# Mutating a minibinder against a Clostridium protein

The target is a Clostridium protein annotated as dinitrogenase iron-molybdenum cofactor. Its site is helical, with hydrophobic side chains bordered by charged ones.

Target sequence: MNYKVAFVSNDGKNVNENFETSRKLFIFEIKENIAEYLETRESSLCFEERGHNEKHMKTLLNLISDCKAIFVKNIGYMSLVFLKFNGIKAFETDYSISDVIEGILSSAFEI

Starting binder, 76 residues: DEEIKKILEKMSKEELIKLFERLLKENFDEEEAREAIAYIRGIKDREELEEMLRMFISAIRDKYREKYGEGEEESQ

The predicted pose of the binder on its target:
Amino acid sequence: MNYKVAFVSNDGKNVNENFETSRKLFIFEIKENIAEYLETRESSLCFEERGHNEKHMKTLLNLISDCKAIFVKNIGYMSLVFLKFNGIKAFETDYSISDVIEGILSSAFEI
Amino acid sequence: DEEIKKILEKMSKEELIKLFERLLKENFDEEEAREAIAYIRGIKDREELEEMLRMFISAIRDKYREKYGEGEEESQ
């Protein structure tokens, strides 16, 4: 079973950014016991429009609509509710992306 | 949407909470709905509450439209 996961990061190495203010999302595809980097997606909204309105939330949801899970440093409760309504699991962590991927492949996360 | 906004802006905070609670109960299981309801009742700013409700209604409508609209009936 193949699925995608997203990591919110400013350096491509660590999960270190907040969901509501995120700009870069690093996308990986999970294929059984293999994880492959696919692409980096970026929010097209200007800085002033991030973090507090329907437009930004809709933009973020669209950017990860094909993902089964997203990993963030922190996330507001209502953002979690919206993600769950759209079938996307959210995990709060400050681990490196490679450590999280190891956890995914070892079934430490229920995705 | 502008139409949804016009309807919601005329409602009191109490009316907004009641509508939000109904929609949460219809779209989440009992425990999840209870937690979300407790959260929205803690929101003091009416405008913030209205905005969150608009976002949730929009999300419900998009999900409904995707399921039944345009002749594209495939769901995940």

The hydrophobic part of the target site includes M57, Y77, M78, V81, F82 and F85, with E54, K58 and K84 nearby. Each variant is made from the working design, the best so far, and compared with it. All structures and effects come from computational prediction and may not match real binding.

## E to R at position 32, E to M at position 35

In binder helix 3, E32 forms a salt bridge with target K84, and E35 grazes target Y77. Predicted binding deteriorates after these mutations. No reliable pose emerges, possibly because arginine puts a positive charge beside the lysine.

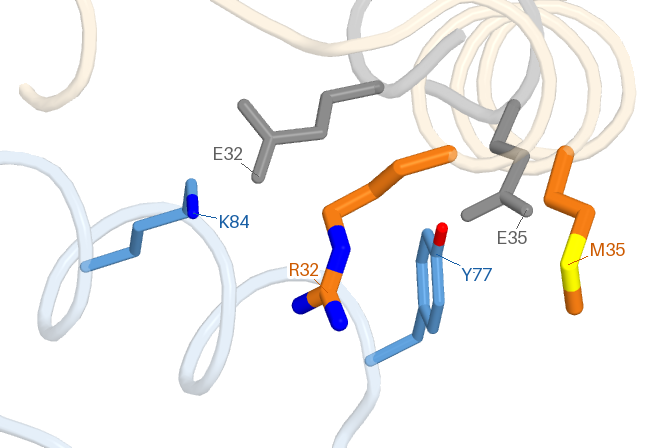
Mutations E32R and E35M near target Y77 and K84, with old side chains gray, new ones orange and target residues blue. Here and below, any dashes link polar atoms that lie close in one sampled model; the discussion ignores those that don't recur across predictions.

## E to Q at position 51, M to R at position 55, S to N at position 58

In binder helix 4, M55 rests against target E54, M57 and F82. Target E54 also hydrogen bonds with binder S58 and brushes binder E51. The prediction is a regression from the working design. The placement becomes uncertain, perhaps because charged arginine suits methionine's hydrophobic neighbors poorly.

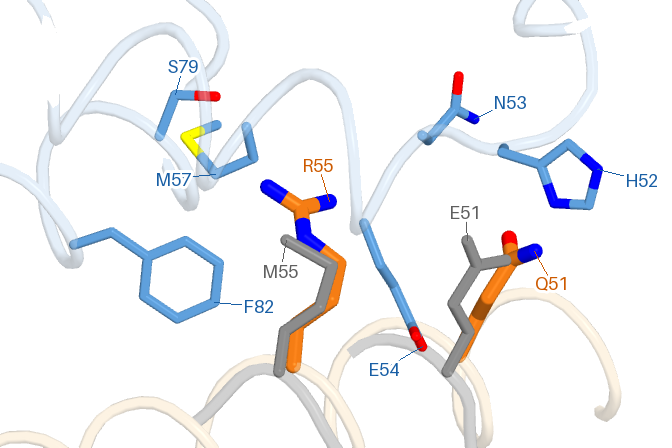
M55R and E51Q near target E54, M57 and F82.

## F to L at position 28, A to S at position 59

Binder loop residue F28 touches target V81 and F85, and A59 in helix 4 shares that phenylalanine. This variant is predicted to bind better and becomes the working design. L28 retains target V81, and S59 retains target F85. Binder R54 now reaches target E54, while binder D62 loses its salt bridge to target K58. These contacts do not clearly explain the gain.

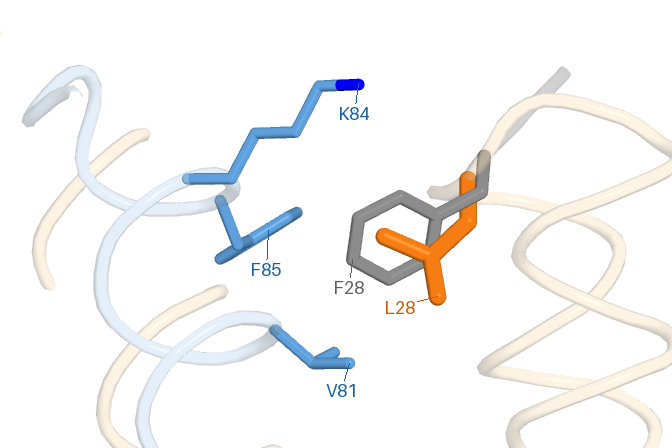
F28L near target V81, K84 and F85.

## E to Y at position 32, E to R at position 51, M to Y at position 55

Binder E32 pairs with target K84, E51 hydrogen bonds to the backbone of target E54, and M55 lies against target M57 and F82. Modelled binding deteriorates sharply. With no dependable pose, a lost salt bridge and crowding at position 55 are only possibilities.

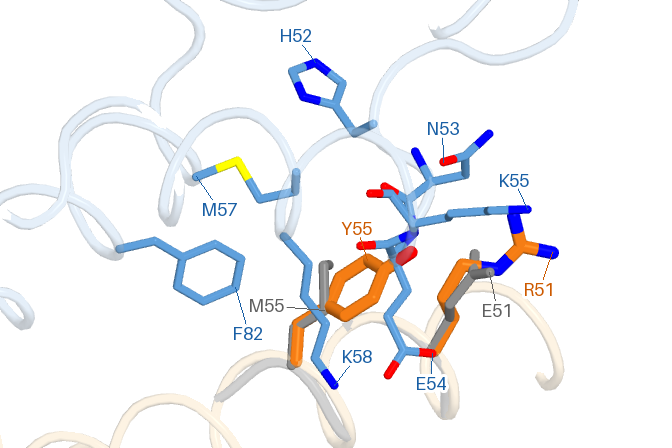
M55Y and E51R, overlaid on the earlier pose, near target E54, M57 and F82.

## D to F at position 1, F to L at position 56

The binder's terminal D1 scarcely reaches target K58, whereas F56 in helix 4 meets target F82 and F85. The computed result is a large regression. The complex is unresolved, plausibly because leucine cannot replace a ring packed against two others.

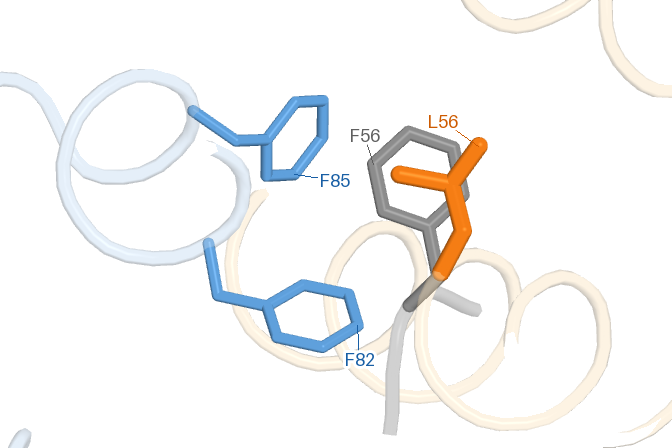
F56L near target F82 and F85.

## Y to V at position 39, K to Y at position 63

Binder Y39 in helix 3 covers target Y77 and M78, and K63 in helix 4 touches target F85. The variant is expected to bind better, and both mutations are carried forward. V39 keeps target M78, and Y63 keeps target F85. Binder I40, M52 and F56 gain contacts with target M78, F82 and V81, respectively, although E32, R54 and S59 lose packing. The smaller valine may let the hydrophobic surfaces settle closer, but neither mutation is tested alone.

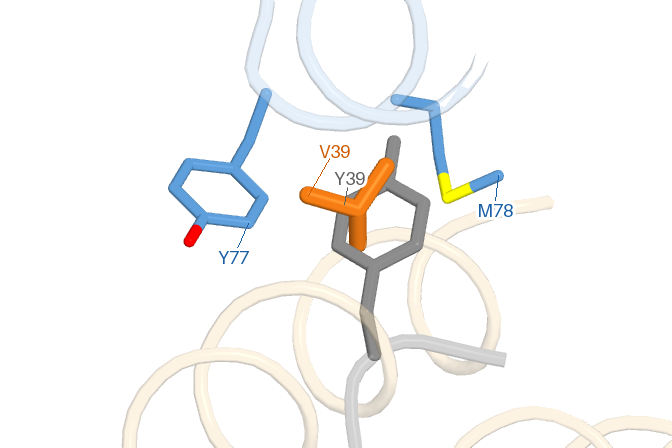
Y39V near target Y77 and M78.

## I to V at position 17, M to L at position 52, Y to K at position 63

Binder I17 in helix 2 has no lasting target contact. In helix 4, M52 touches target F82 and Y63 touches target F85. Predicted binding deteriorates greatly. K63 still meets target F85, but L52 hardly reaches target F82, suggesting that branched leucine lacks methionine's reach.

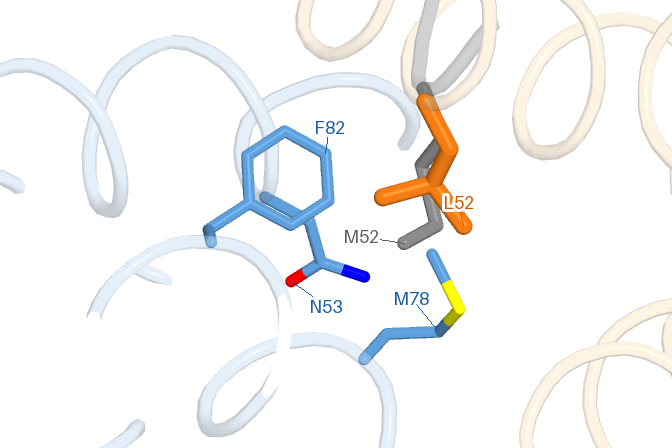
M52L near target N53, M78 and F82.

## L to W at position 28, E to H at position 51

Binder L28 sits against target V81 and F85, and E51 against target E54. The prediction falls far below the working design. No trustworthy pose is found, and tryptophan may be too bulky for this loop position.

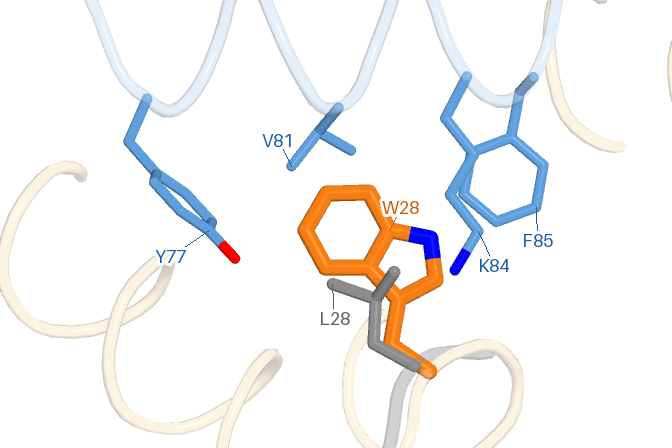
L28W, overlaid on the earlier pose, near target V81, K84 and F85.

## L to Y at position 28, E to N at position 48, Y to V at position 63

Binder L28 and Y63 both contact target F85, while E48 in helix 4 skims target N53. This variant is predicted to bind far worse. Its placement is uncertain, though a large ring at position 28 is again a suspect.

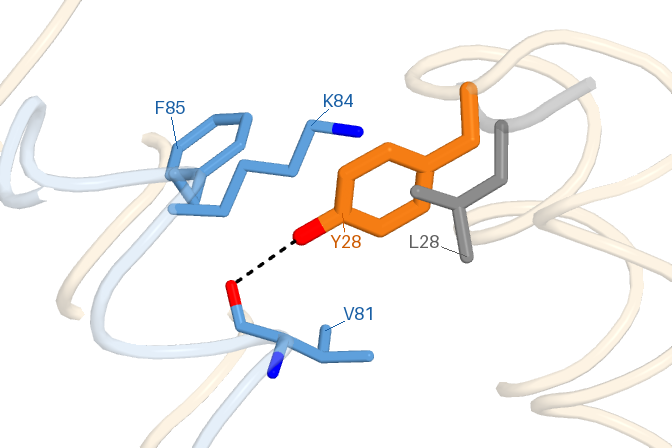
L28Y near target V81, K84 and F85.

## F to V at position 20, V to L at position 39, Y to W at position 63

Binder F20 in helix 2 and V39 share target M78, and Y63 meets target F85. Computed binding deteriorates steeply. Disturbed packing around the methionine could be responsible, but there is no reliable pose to inspect.

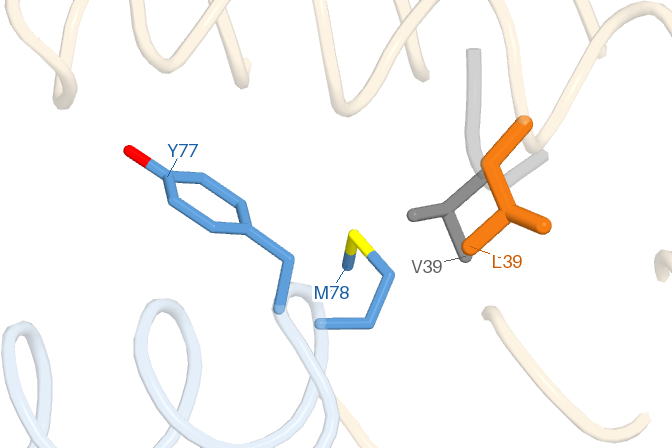
V39L, overlaid on the earlier pose, near target Y77 and M78.

## E to K at position 35, I to S at position 40

In binder helix 3, E35 leans on target Y77 and I40 on target M78. The modelled outcome is a regression. K35 preserves its contact while S40 nearly loses the methionine, so the missing hydrophobic bulk is the likelier cause.

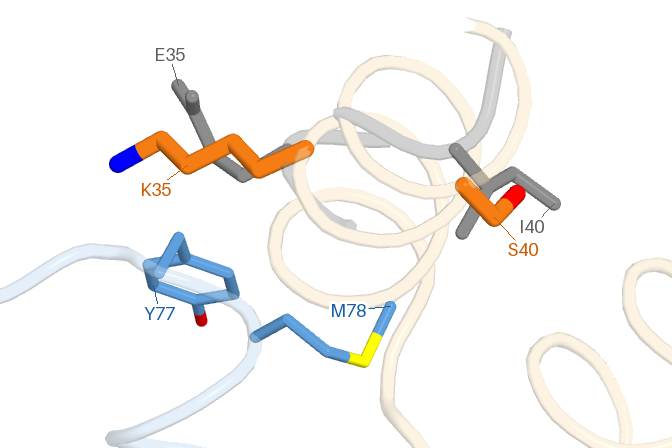
E35K and I40S near target Y77 and M78.

## N to I at position 27, A to I at position 36, Y to H at position 63

Binder A36 in helix 3 lies against target Y77. Target F85 contacts binder Y63 and, faintly, N27 in helix 2. The variant is expected to bind much worse. It cannot be placed with confidence, perhaps because isoleucine overfills the space alanine occupies.

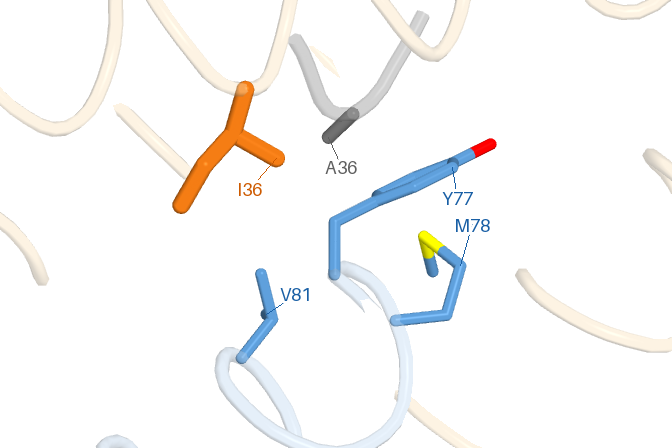
A36I near target Y77, M78 and V81.

## E to A at position 48, E to Q at position 51

Binder E48 grazes target N53, and E51 rests on target E54. Predicted binding remains comparable, and the working design is unchanged. A48 makes no persistent contact and Q51 only brushes target G51 and E54, so neither acidic side chain appears essential.

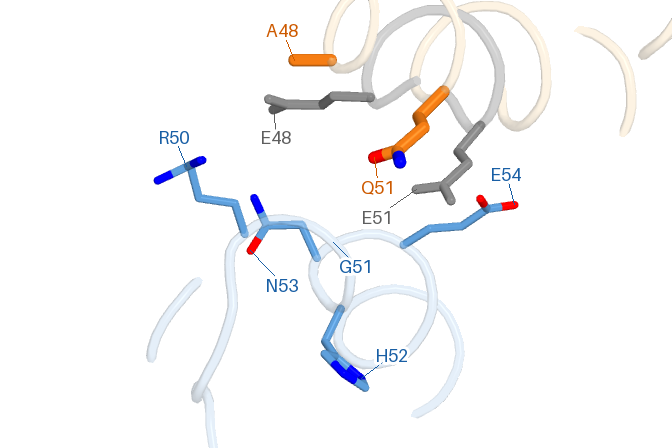
E51Q and E48A near target G51, N53 and E54.

## F to H at position 20, F to D at position 56

Binder F20 touches target M78, and F56 spans target V81, F82 and F85. The prediction is a severe regression. No convincing complex forms, probably in part because burying charged aspartate among hydrophobic side chains is costly.

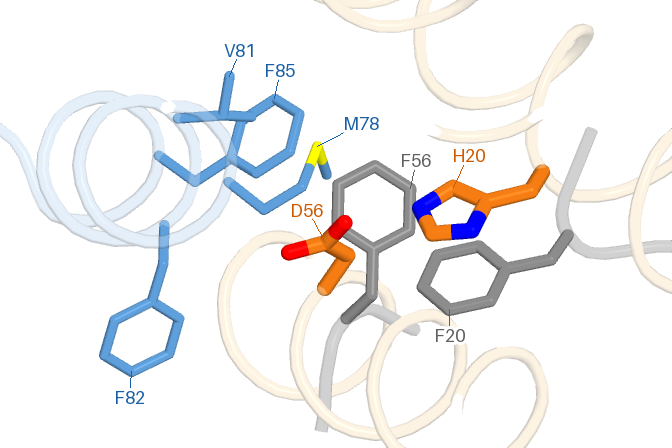
F56D and F20H near target M78, V81, F82 and F85.

## L to I at position 28, E to A at position 32, F to M at position 56

Binder L28 and F56 both contact target V81 and F85, and E32 pairs with target K84. This variant is modelled to bind worse. I28 trades target V81 for K84, M56 keeps the phenylalanine's partners, and A32 only grazes target Y77. The lost salt bridge may contribute, as may the lost ring.

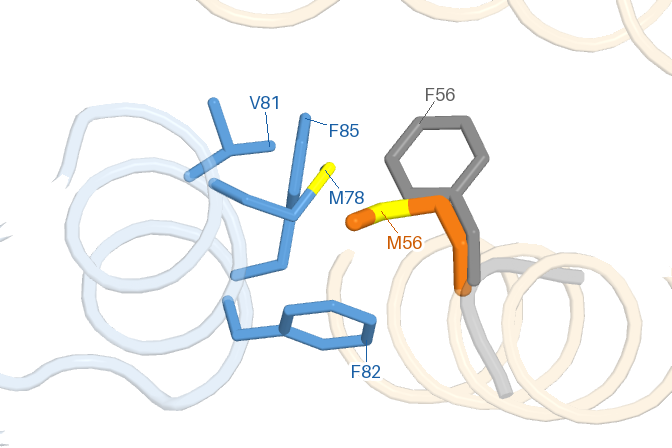
F56M near target M78, V81, F82 and F85.

## I to A at position 60, R to I at position 61, Y to K at position 63

In binder helix 4, I60 and Y63 press on target F85, while R61 has no stable target contact. Predicted binding improves, and all three mutations are kept. A60 still touches target F85, K63 hydrogen bonds to that residue's backbone, and I61 stays off the interface. Binder L23 gains target F85, and L28 and E32 gain packing with target K84, while some contacts with target Y77, M78 and V81 disappear. Alanine may make room for this shift, though its share cannot be separated.

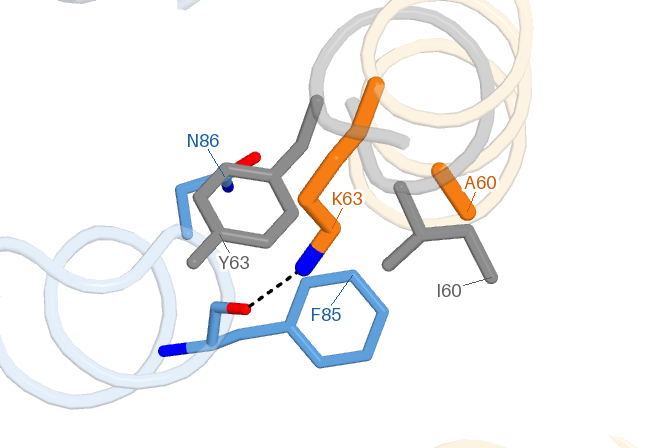
Y63K and I60A near target F85 and N86, with the old binder overlaid on the new pose.

## The final design

This last variant is the best overall and is predicted to bind far better than the start. It carries L28, V39, S59, A60 and I61, with position 63 restored to lysine.

Final sequence: DEEIKKILEKMSKEELIKLFERLLKENLDEEEAREAIAVIRGIKDREELEEMLRMFISSAIDKYREKYGEGEEESQ

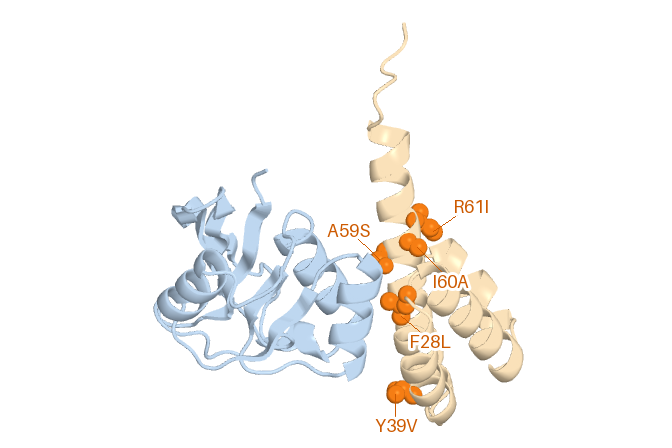
The final complex, with the target pale blue, the binder pale orange and side chains that differ from the start as orange spheres.

## What this target wants from a binder

The predictions favor a hydrophobic face over target M78, V81, F82 and F85. On the binder, this means aromatic F56, flexible M52 and M55, and aliphatic I40, surrounded by modestly sized L28, A36, V39 and A60.

At the rim, the favored design makes complementary polar contacts. Binder E32, R54 and D62 form salt bridges with target K84, E54 and K58, respectively. Binder S59 hydrogen bonds to target N86, and binder K63 to the backbone of target F85.

Because mutations always come in groups, lessons about single positions remain inferences. Within that limit, the predictions favor avoiding large rings at binder position 28, extra bulk at 36, a small polar residue at 40, leucine at 52, arginine or tyrosine at 55, and loss of either the acid at 32 or the ring at 56.